# Mutations in a nanobody designed against a Methanopyri RNA-binding protein

The starting design is a 119-residue nanobody (VHH) modelled against an RNA-binding protein from Methanopyri, or possibly one domain of it. All structures and binding effects here are computed predictions, not measurements.

Target sequence: MSEDDRLYDMVIPLGTPADVIAEVEKRCNVKLVQRKIETGSGGKTTVLAFRGTKEDLEEARKVLRELMERKVEELSGSRRSDRS

Starting nanobody: EVQLQESGGGLVQAGGSLRLSCAASGRTDNIYDMGWFRQAPGKEREFVAEIDWETGLTYYADSVKGRFTISRDNAKNTVYLQMNSLKPEDTAVYYCAAFVMFSPNNFYWGQGTQVTVSS

Predicted starting complex, target first:
């Protein structure tokens, strides 16, 4: 198995909007997977992750950041009524 | 190995504020995000807030937006959660989390700090 075939999981920040997650999966060569992670107290929590090669995950992270920066600007109400 | 140590929890009246801290130590080079989760008795652990370690982008659960602020101090490998306008439903054990890329363990938890909000 070559290094290019090795797959990793990158946990998606859980506050990430669903439309951003969908757009990353659409634009990037990654798969959306669900992970259950154990807490130290014997409980579990569910997170989402992108699964892909190292190179593909690095690209997915870049795209995620770009989309999130745009979304944050949109939500902060950066629309202007004046043109100064 | 990454070790996380929370502090700053306690008892506070509704409408009050608390600031939680979480210091990361050990092999912190591969951390890409840090964040906070919370767990009330009998419930699953839920996401509260997260910050991108490189860019400082922040993410929040809808239930805490506008009330809680996550921040980091790069020099101290420490994240903070400023909790304002606290409500009884914010009562939980708050856990710091570190997200690590390209490692057998993607995820590390702190031991938790109790936050109790009384009316």
């Amino acid at each position: 198995m070559s290094e290019d075939d090795r797959l990793y999981d990158m946990v998606i920040p859980l506050g990430t909007p669903a439309d951003v997650i969908a757009e990353v999966e659409k634009r990037c060569n990654v798969k959306l997977v669900q992970r259950k992670i154990e807490t130290g107290s014997g409980g579990k929590t569910t997170v989402l992750a992108f699964r892909g090669t190292k190179e593909d995950l690095e690209e997915a992270r870049k795209v995620l950041r770009e989309l999130m920066e745009r979304k944050v600007e949109e939500l902060s109400g950066s629309r202007r009524s004046d043109r100064s | 190995e990454v070790q996380l140590q929370e502090s700053g929890g306690g008892l506070v009246q509704a409408g009050g504020s608390l600031r939680l801290s979480c210091a990361a130590s050990g092999r912190t080079d591969n951390i890409y995000d840090m964040g906070w989760f919370r767990q009330a008795p009998g419930k699953e652990r839920e996401f509260v807030a997260e910050i991108d370690w490189e860019t400082g982008l922040t993410y929040y659960a809808d239930s805490v937006k506008g009330r809680f602020t996550i921040s980091r101090d790069n020099a101290k490998n420490t994240v903070y959660l400023q909790m304002n306008s606290l409500k009884p439903e914010d009562t939980a054990v708050y856990y710091c989390a570190a997200f690590v890329m390209f490692s057998p363990n993607n995820f590390y938890w702190g031991q938790g700090t109790q936050v109790t909000v009384s009316s």

Numbering is sequential along each chain, not an antibody scheme. CDR1 and CDR3 meet the target strand spanning Y8 to V11, while CDR2 lies against a helix bearing target R61, R65 and M68. Framework residues cover target L14, G15, I37 and T39. Each variant is built on and compared with the template, the best design so far.

## Y32->W, E50->W, D52->Q and F107->M

Together, Y32->W, E50->W, D52->Q and F107->M are predicted to hurt binding. In the template, binder Y32 packs on target M10 and hydrogen-bonds to the V11 backbone, while binder D52 forms salt bridges with target R61 and R65. Glutamine lacks that charge, but the variant has no reliable pose from which to assign blame.

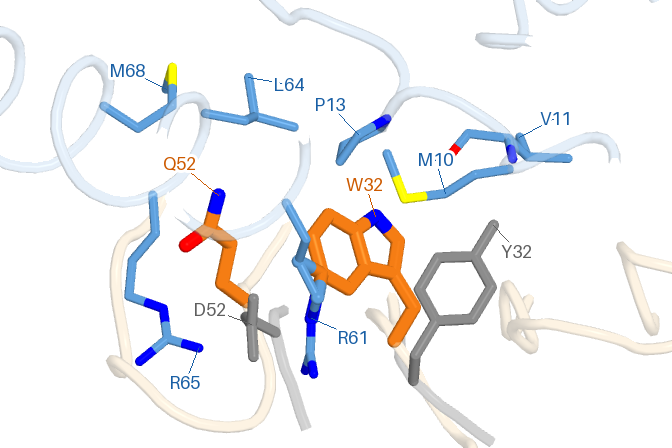
Y32->W and D52->Q near target M10, V11, R61 and R65, with old side chains gray, new ones orange and target residues blue. These views use one predicted model apiece and draw its polar contacts as dashes; the description keeps to bonds found in a majority of the models.

## Y32->K, F99->P, F102->Y and F107->L

The predicted binding call for Y32->K, F99->P, F102->Y and F107->L is a loss. All four replace aromatic residues at the interface, including binder F99 on target V11 and binder F102 on target Y8, K54 and L57. Proline may also distort CDR3, though the placement is too uncertain to tell.

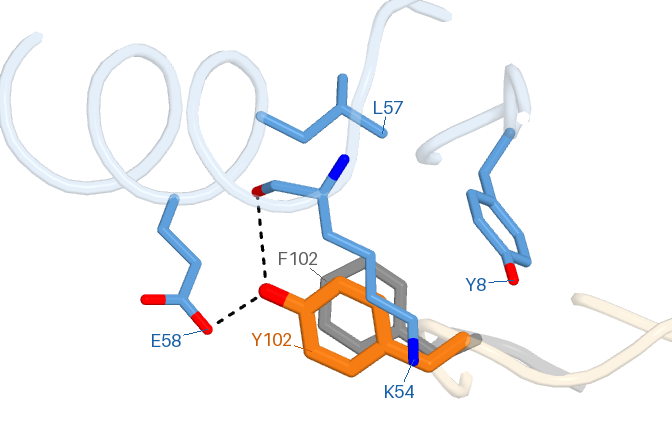
F102->Y beside target Y8, K54, L57 and E58.

## E54->W

Engineered into the template, E54->W loosens predicted binding. Binder E54 in CDR2 packs against target R65 and pairs with its charge. With tryptophan there, the complex cannot be modelled confidently, suggesting that a bulky ring suits this charged site poorly.

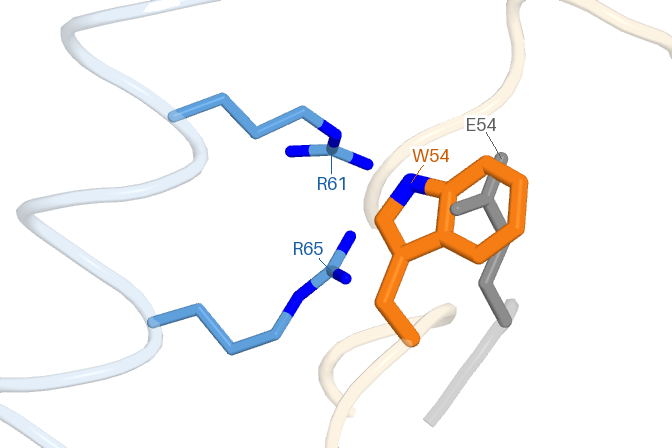
E54->W beside target R61 and R65.

## Y32->F, D33->N, D52->V and F102->H

The combination Y32->F, D33->N, D52->V and F102->H is expected to hurt binding. It removes the hydroxyl of binder Y32 and two negative charges, and makes the ring at 102 more polar. No dependable pose emerges, and the individual costs are unresolved.

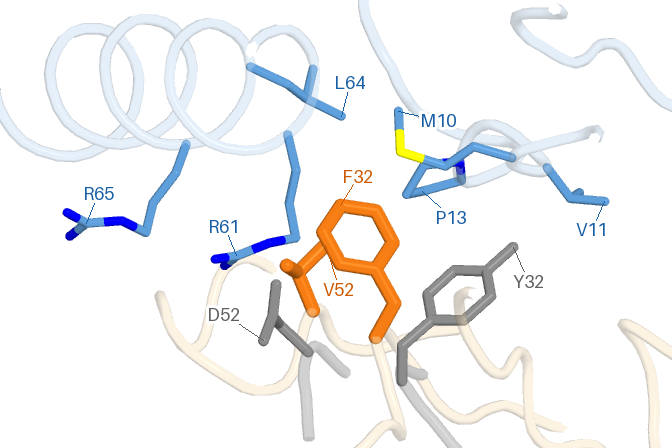
Y32->F and D52->V near target M10, V11, R61 and R65.

## N30->G

For N30->G, the computed call is essentially no change in binding. Neither residue at this CDR1 position makes steady target contact. The salt bridge from binder D52 to target R61 disappears, apparently at little cost. The template is kept.

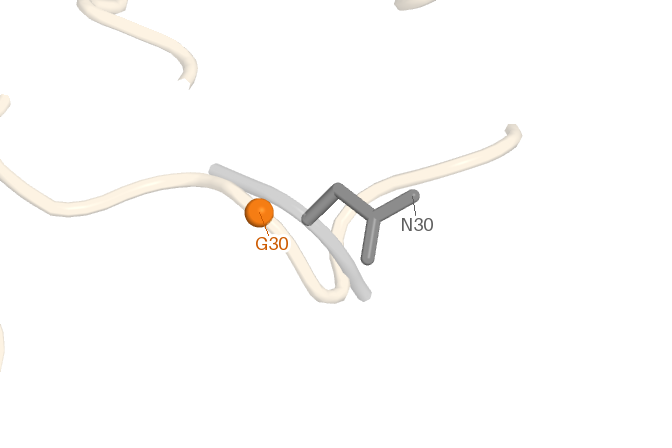
N30->G, with no target residue close enough to draw.

## D33->I, E50->Y, E54->D and F107->D

Introduced together, D33->I, E50->Y, E54->D and F107->D weaken predicted binding. Binder D33 and E50 originally lie by target P13, and binder F107 rests on target I37. A carboxylate facing that isoleucine could be unfavorable, as could a shorter acid reaching for target R65, but the variant's pose is unresolved.

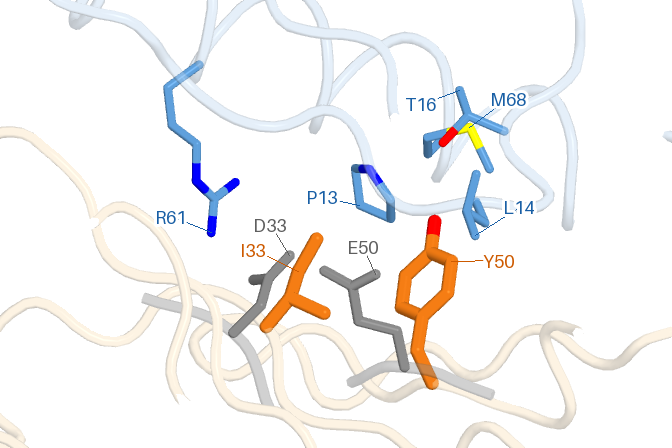
E50->Y and D33->I near target P13, L14, T16, R61 and M68.

## E50->W and E54->N

The pair E50->W and E54->N leaves predicted binding about the same. Binder W50 packs on target P13 as glutamate did, while binder N54 loses the salt bridge and only grazes target R65. Binder F99 gains contact with target M10, and binder Y32 loses its hydrogen bond to target V11. The charge at 54 thus seems dispensable in this pairing, so bulk may explain E54->W. Neither mutation is retained.

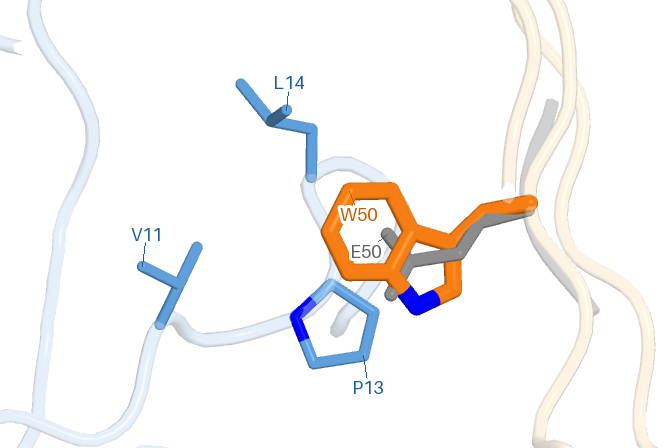
E50->W beside target V11, P13 and L14.

## Y32->W and L57->N

The modelled binding call for Y32->W with L57->N is a loss. Binder L57 in CDR2 covers target M68, E69 and V72, a partly hydrophobic helix surface that asparagine should match less well. Tryptophan also lacks the hydroxyl of binder Y32. Without a trustworthy pose, either could be responsible.

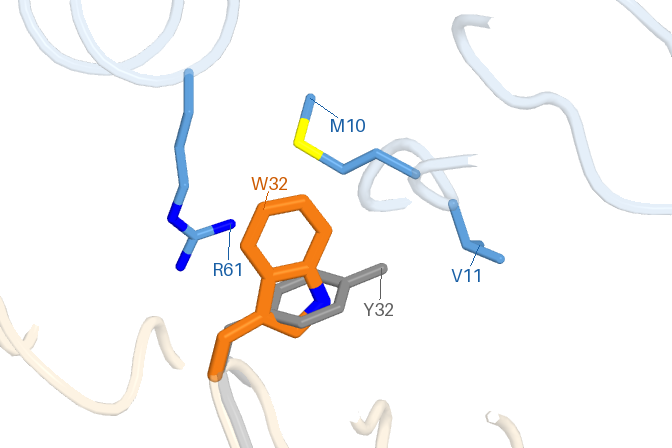
Y32->W overlaid on the template's pose, near target M10, V11 and R61.

## D33->N and F107->V

Built into the template, D33->N and F107->V tighten predicted binding. Binder N33 only brushes target P13, as aspartate did, and binder V107 keeps the packing on target I37. A compact hydrophobic residue appears sufficient there, but the contacts explain neither the gain nor which mutation supplies it. This variant becomes the template.

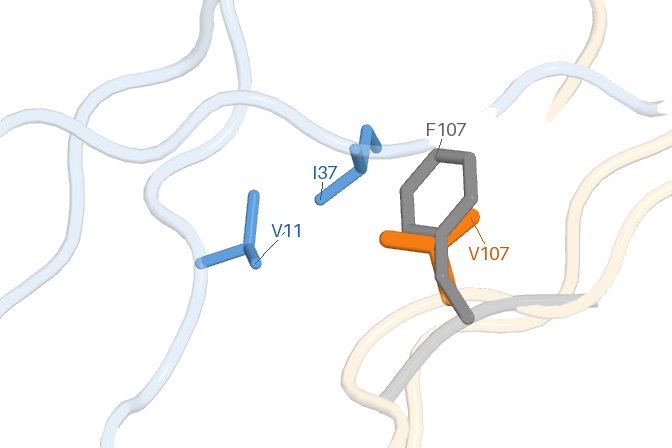
F107->V beside target V11 and I37.

## I31->T

I31->T is predicted to help binding. Neither side chain at this CDR1 position touches the target steadily. Elsewhere, binder R45 gains a backbone hydrogen bond to target T45, and binder F37 loses contact with target L14. The benefit is presumably indirect, perhaps a small shift in how the nanobody sits. The mutation is carried forward.

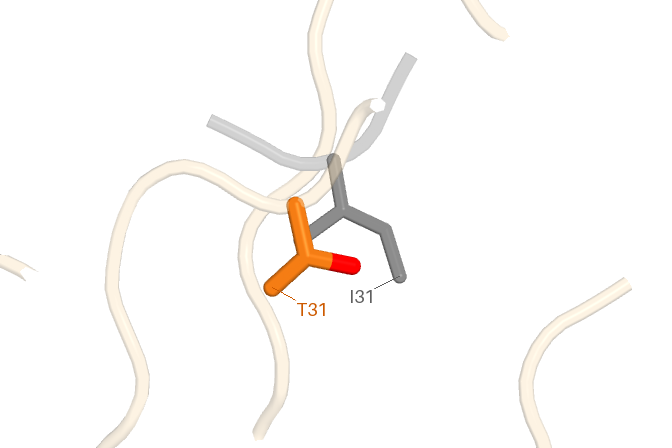
I31->T, with no target residue within drawing range.

## L57->F

The predicted call for L57->F is a large loss of binding. Binder L57 packs on target M68 and E69 in this template, whereas phenylalanine contacts M68 and V72. Binder F37 regains target L14, and binder W109 loses target T45. These distant changes suggest that the larger ring displaces the nanobody.

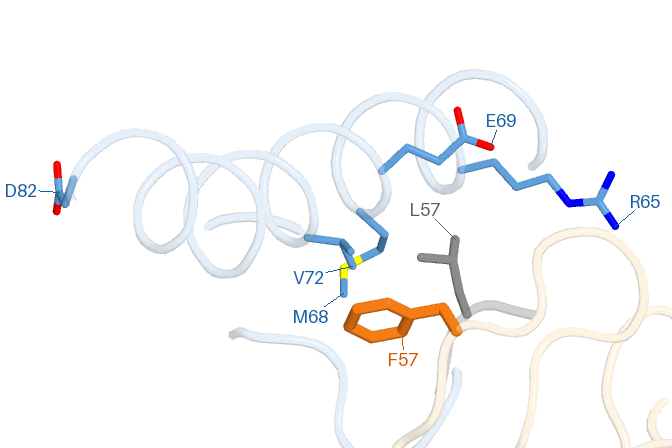
L57->F beside target R65, M68, E69 and V72.

## M101->L

Placed in the template, M101->L preserves predicted binding. Binder M101 in CDR3 packs on target M10, while leucine gives up that contact and only skims target R61. The methionine contact therefore seems to matter little. The template stands.

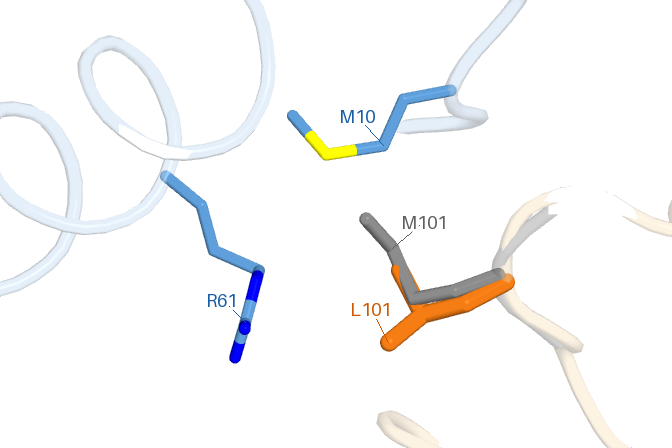
M101->L beside target M10 and R61.

## S103->D

S103->D makes little difference to modelled binding. Neither serine nor aspartate at this CDR3 position engages the target consistently, so the added charge has no evident partner. It is not adopted at this step.

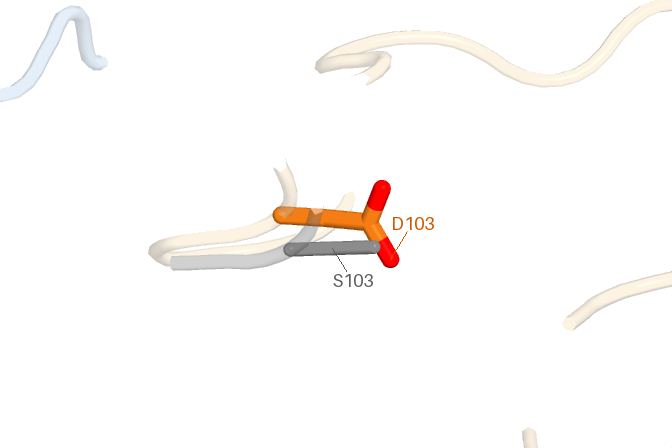
S103->D, with no target residue near enough to show.

## E50->T and F102->A

The computed binding call for E50->T with F102->A is a large loss. The template packs binder E50 on target P13 and binder F102 on target Y8 and K54. Both replacements are smaller, and the variant finds no convincing pose. Losing the ring is a plausible cause, though this pair does not isolate it.

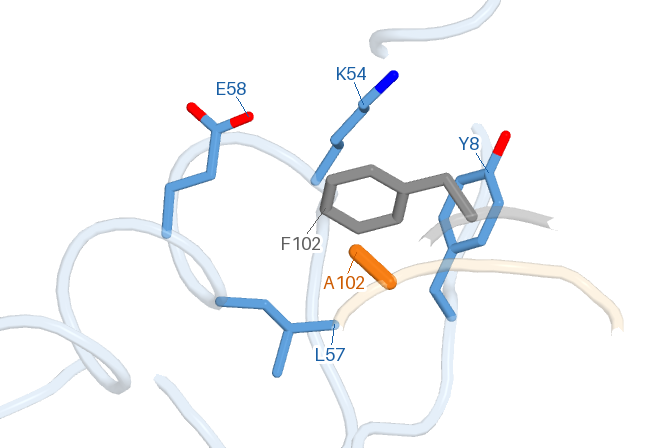
F102->A beside target Y8, K54, L57 and E58.

## N30->G, W53->V, M101->L and S103->D

Combined in the template, N30->G, W53->V, M101->L and S103->D strengthen predicted binding. Binder L101 now packs on both target M10 and R61, where methionine reached only M10. The other three positions make no steady target contact before or after. W53->V is untested alone and the others were individually neutral, so the gain cannot be assigned to one mutation. All four enter the template.

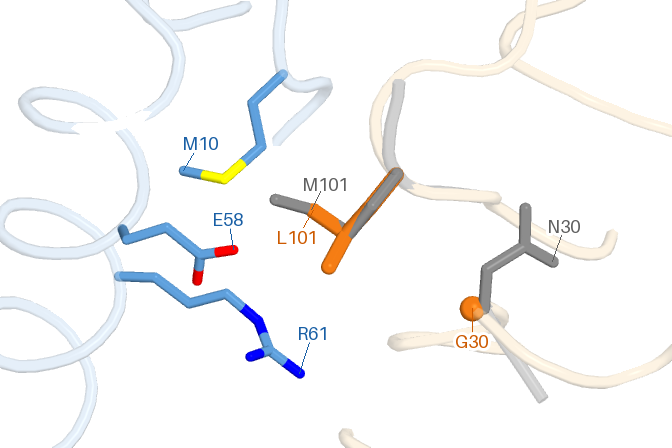
M101->L and N30->G, with target M10, E58 and R61.

## N105->K

N105->K leaves expected binding essentially unchanged. Neither residue at this CDR3 position holds a target contact, which is consistent with its tolerating a longer, positive side chain. The template keeps asparagine.

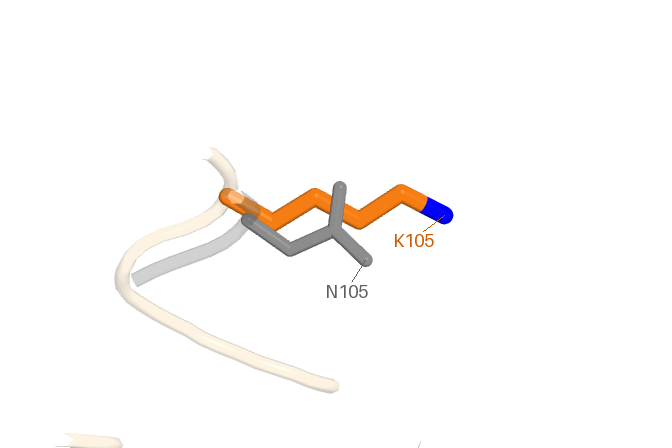
N105->K, with no target residue close enough to appear.

## F102->T

The predicted binding call for F102->T is a large loss. Binder F102 packs among target Y8, K54, L57 and E58, but threonine makes only glancing contact with Y8. In CDR2, binder D52 switches its salt bridge from target R65 to R61, and binder E54 and L57 lose packing on target R65 and E69, respectively. This single mutation suggests that the ring anchors CDR3 and steadies the wider interface.

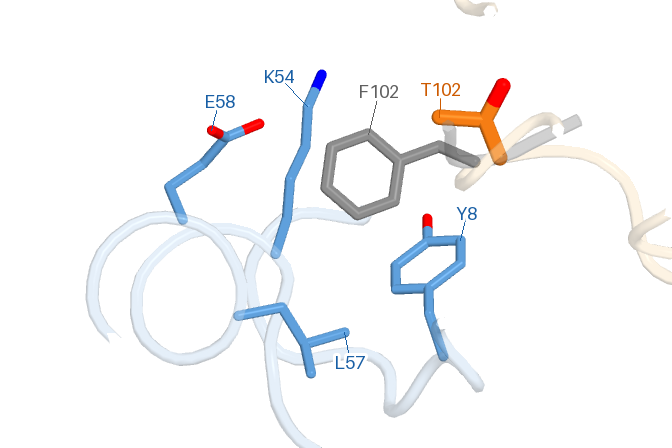
F102->T beside target Y8, K54, L57 and E58.

## The final design and the target's preferences

The best design carries N30->G, I31->T, D33->N, W53->V, M101->L, S103->D and F107->V. Its predicted binding is far better than the starting design's, and its interface is modelled with confidence.

Final nanobody: EVQLQESGGGLVQAGGSLRLSCAASGRTDGTYNMGWFRQAPGKEREFVAEIDVETGLTYYADSVKGRFTISRDNAKNTVYLQMNSLKPEDTAVYYCAAFVLFDPNNVYWGQGTQVTVSS

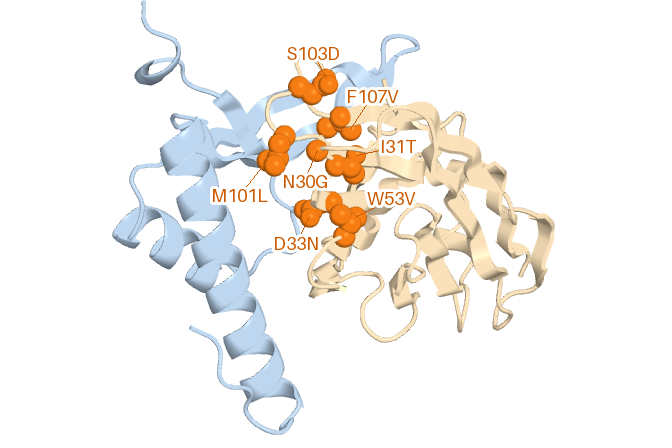
The final complex, with the target pale blue, the binder pale orange and side chains that differ from the start as orange spheres.

The predictions favor phenylalanine at binder 102, between target Y8 and the neighboring helix, and leucine at binder 57, against target M68 and E69. Compact hydrophobic residues suit binder 101, by target M10 and R61, and binder 107, on target I37. Binder D52 and E54 complement target R61 and R65, although not every salt bridge appears essential. Binder Y32, hydrogen-bonded to the target V11 backbone, is worth keeping: every variant replacing it fares worse, though none changes it alone.

The remaining interface rests on positions never mutated, including binder F47 and Y59 on the target L14 to T16 loop and binder R45 and W109 on target T39 and T45. Away from direct contact, threonine is favored at binder 31, while added charge at 103 or 105 alone offers no clear gain. The predictions argue most clearly against a small residue at binder 102, phenylalanine at 57 and tryptophan at 54.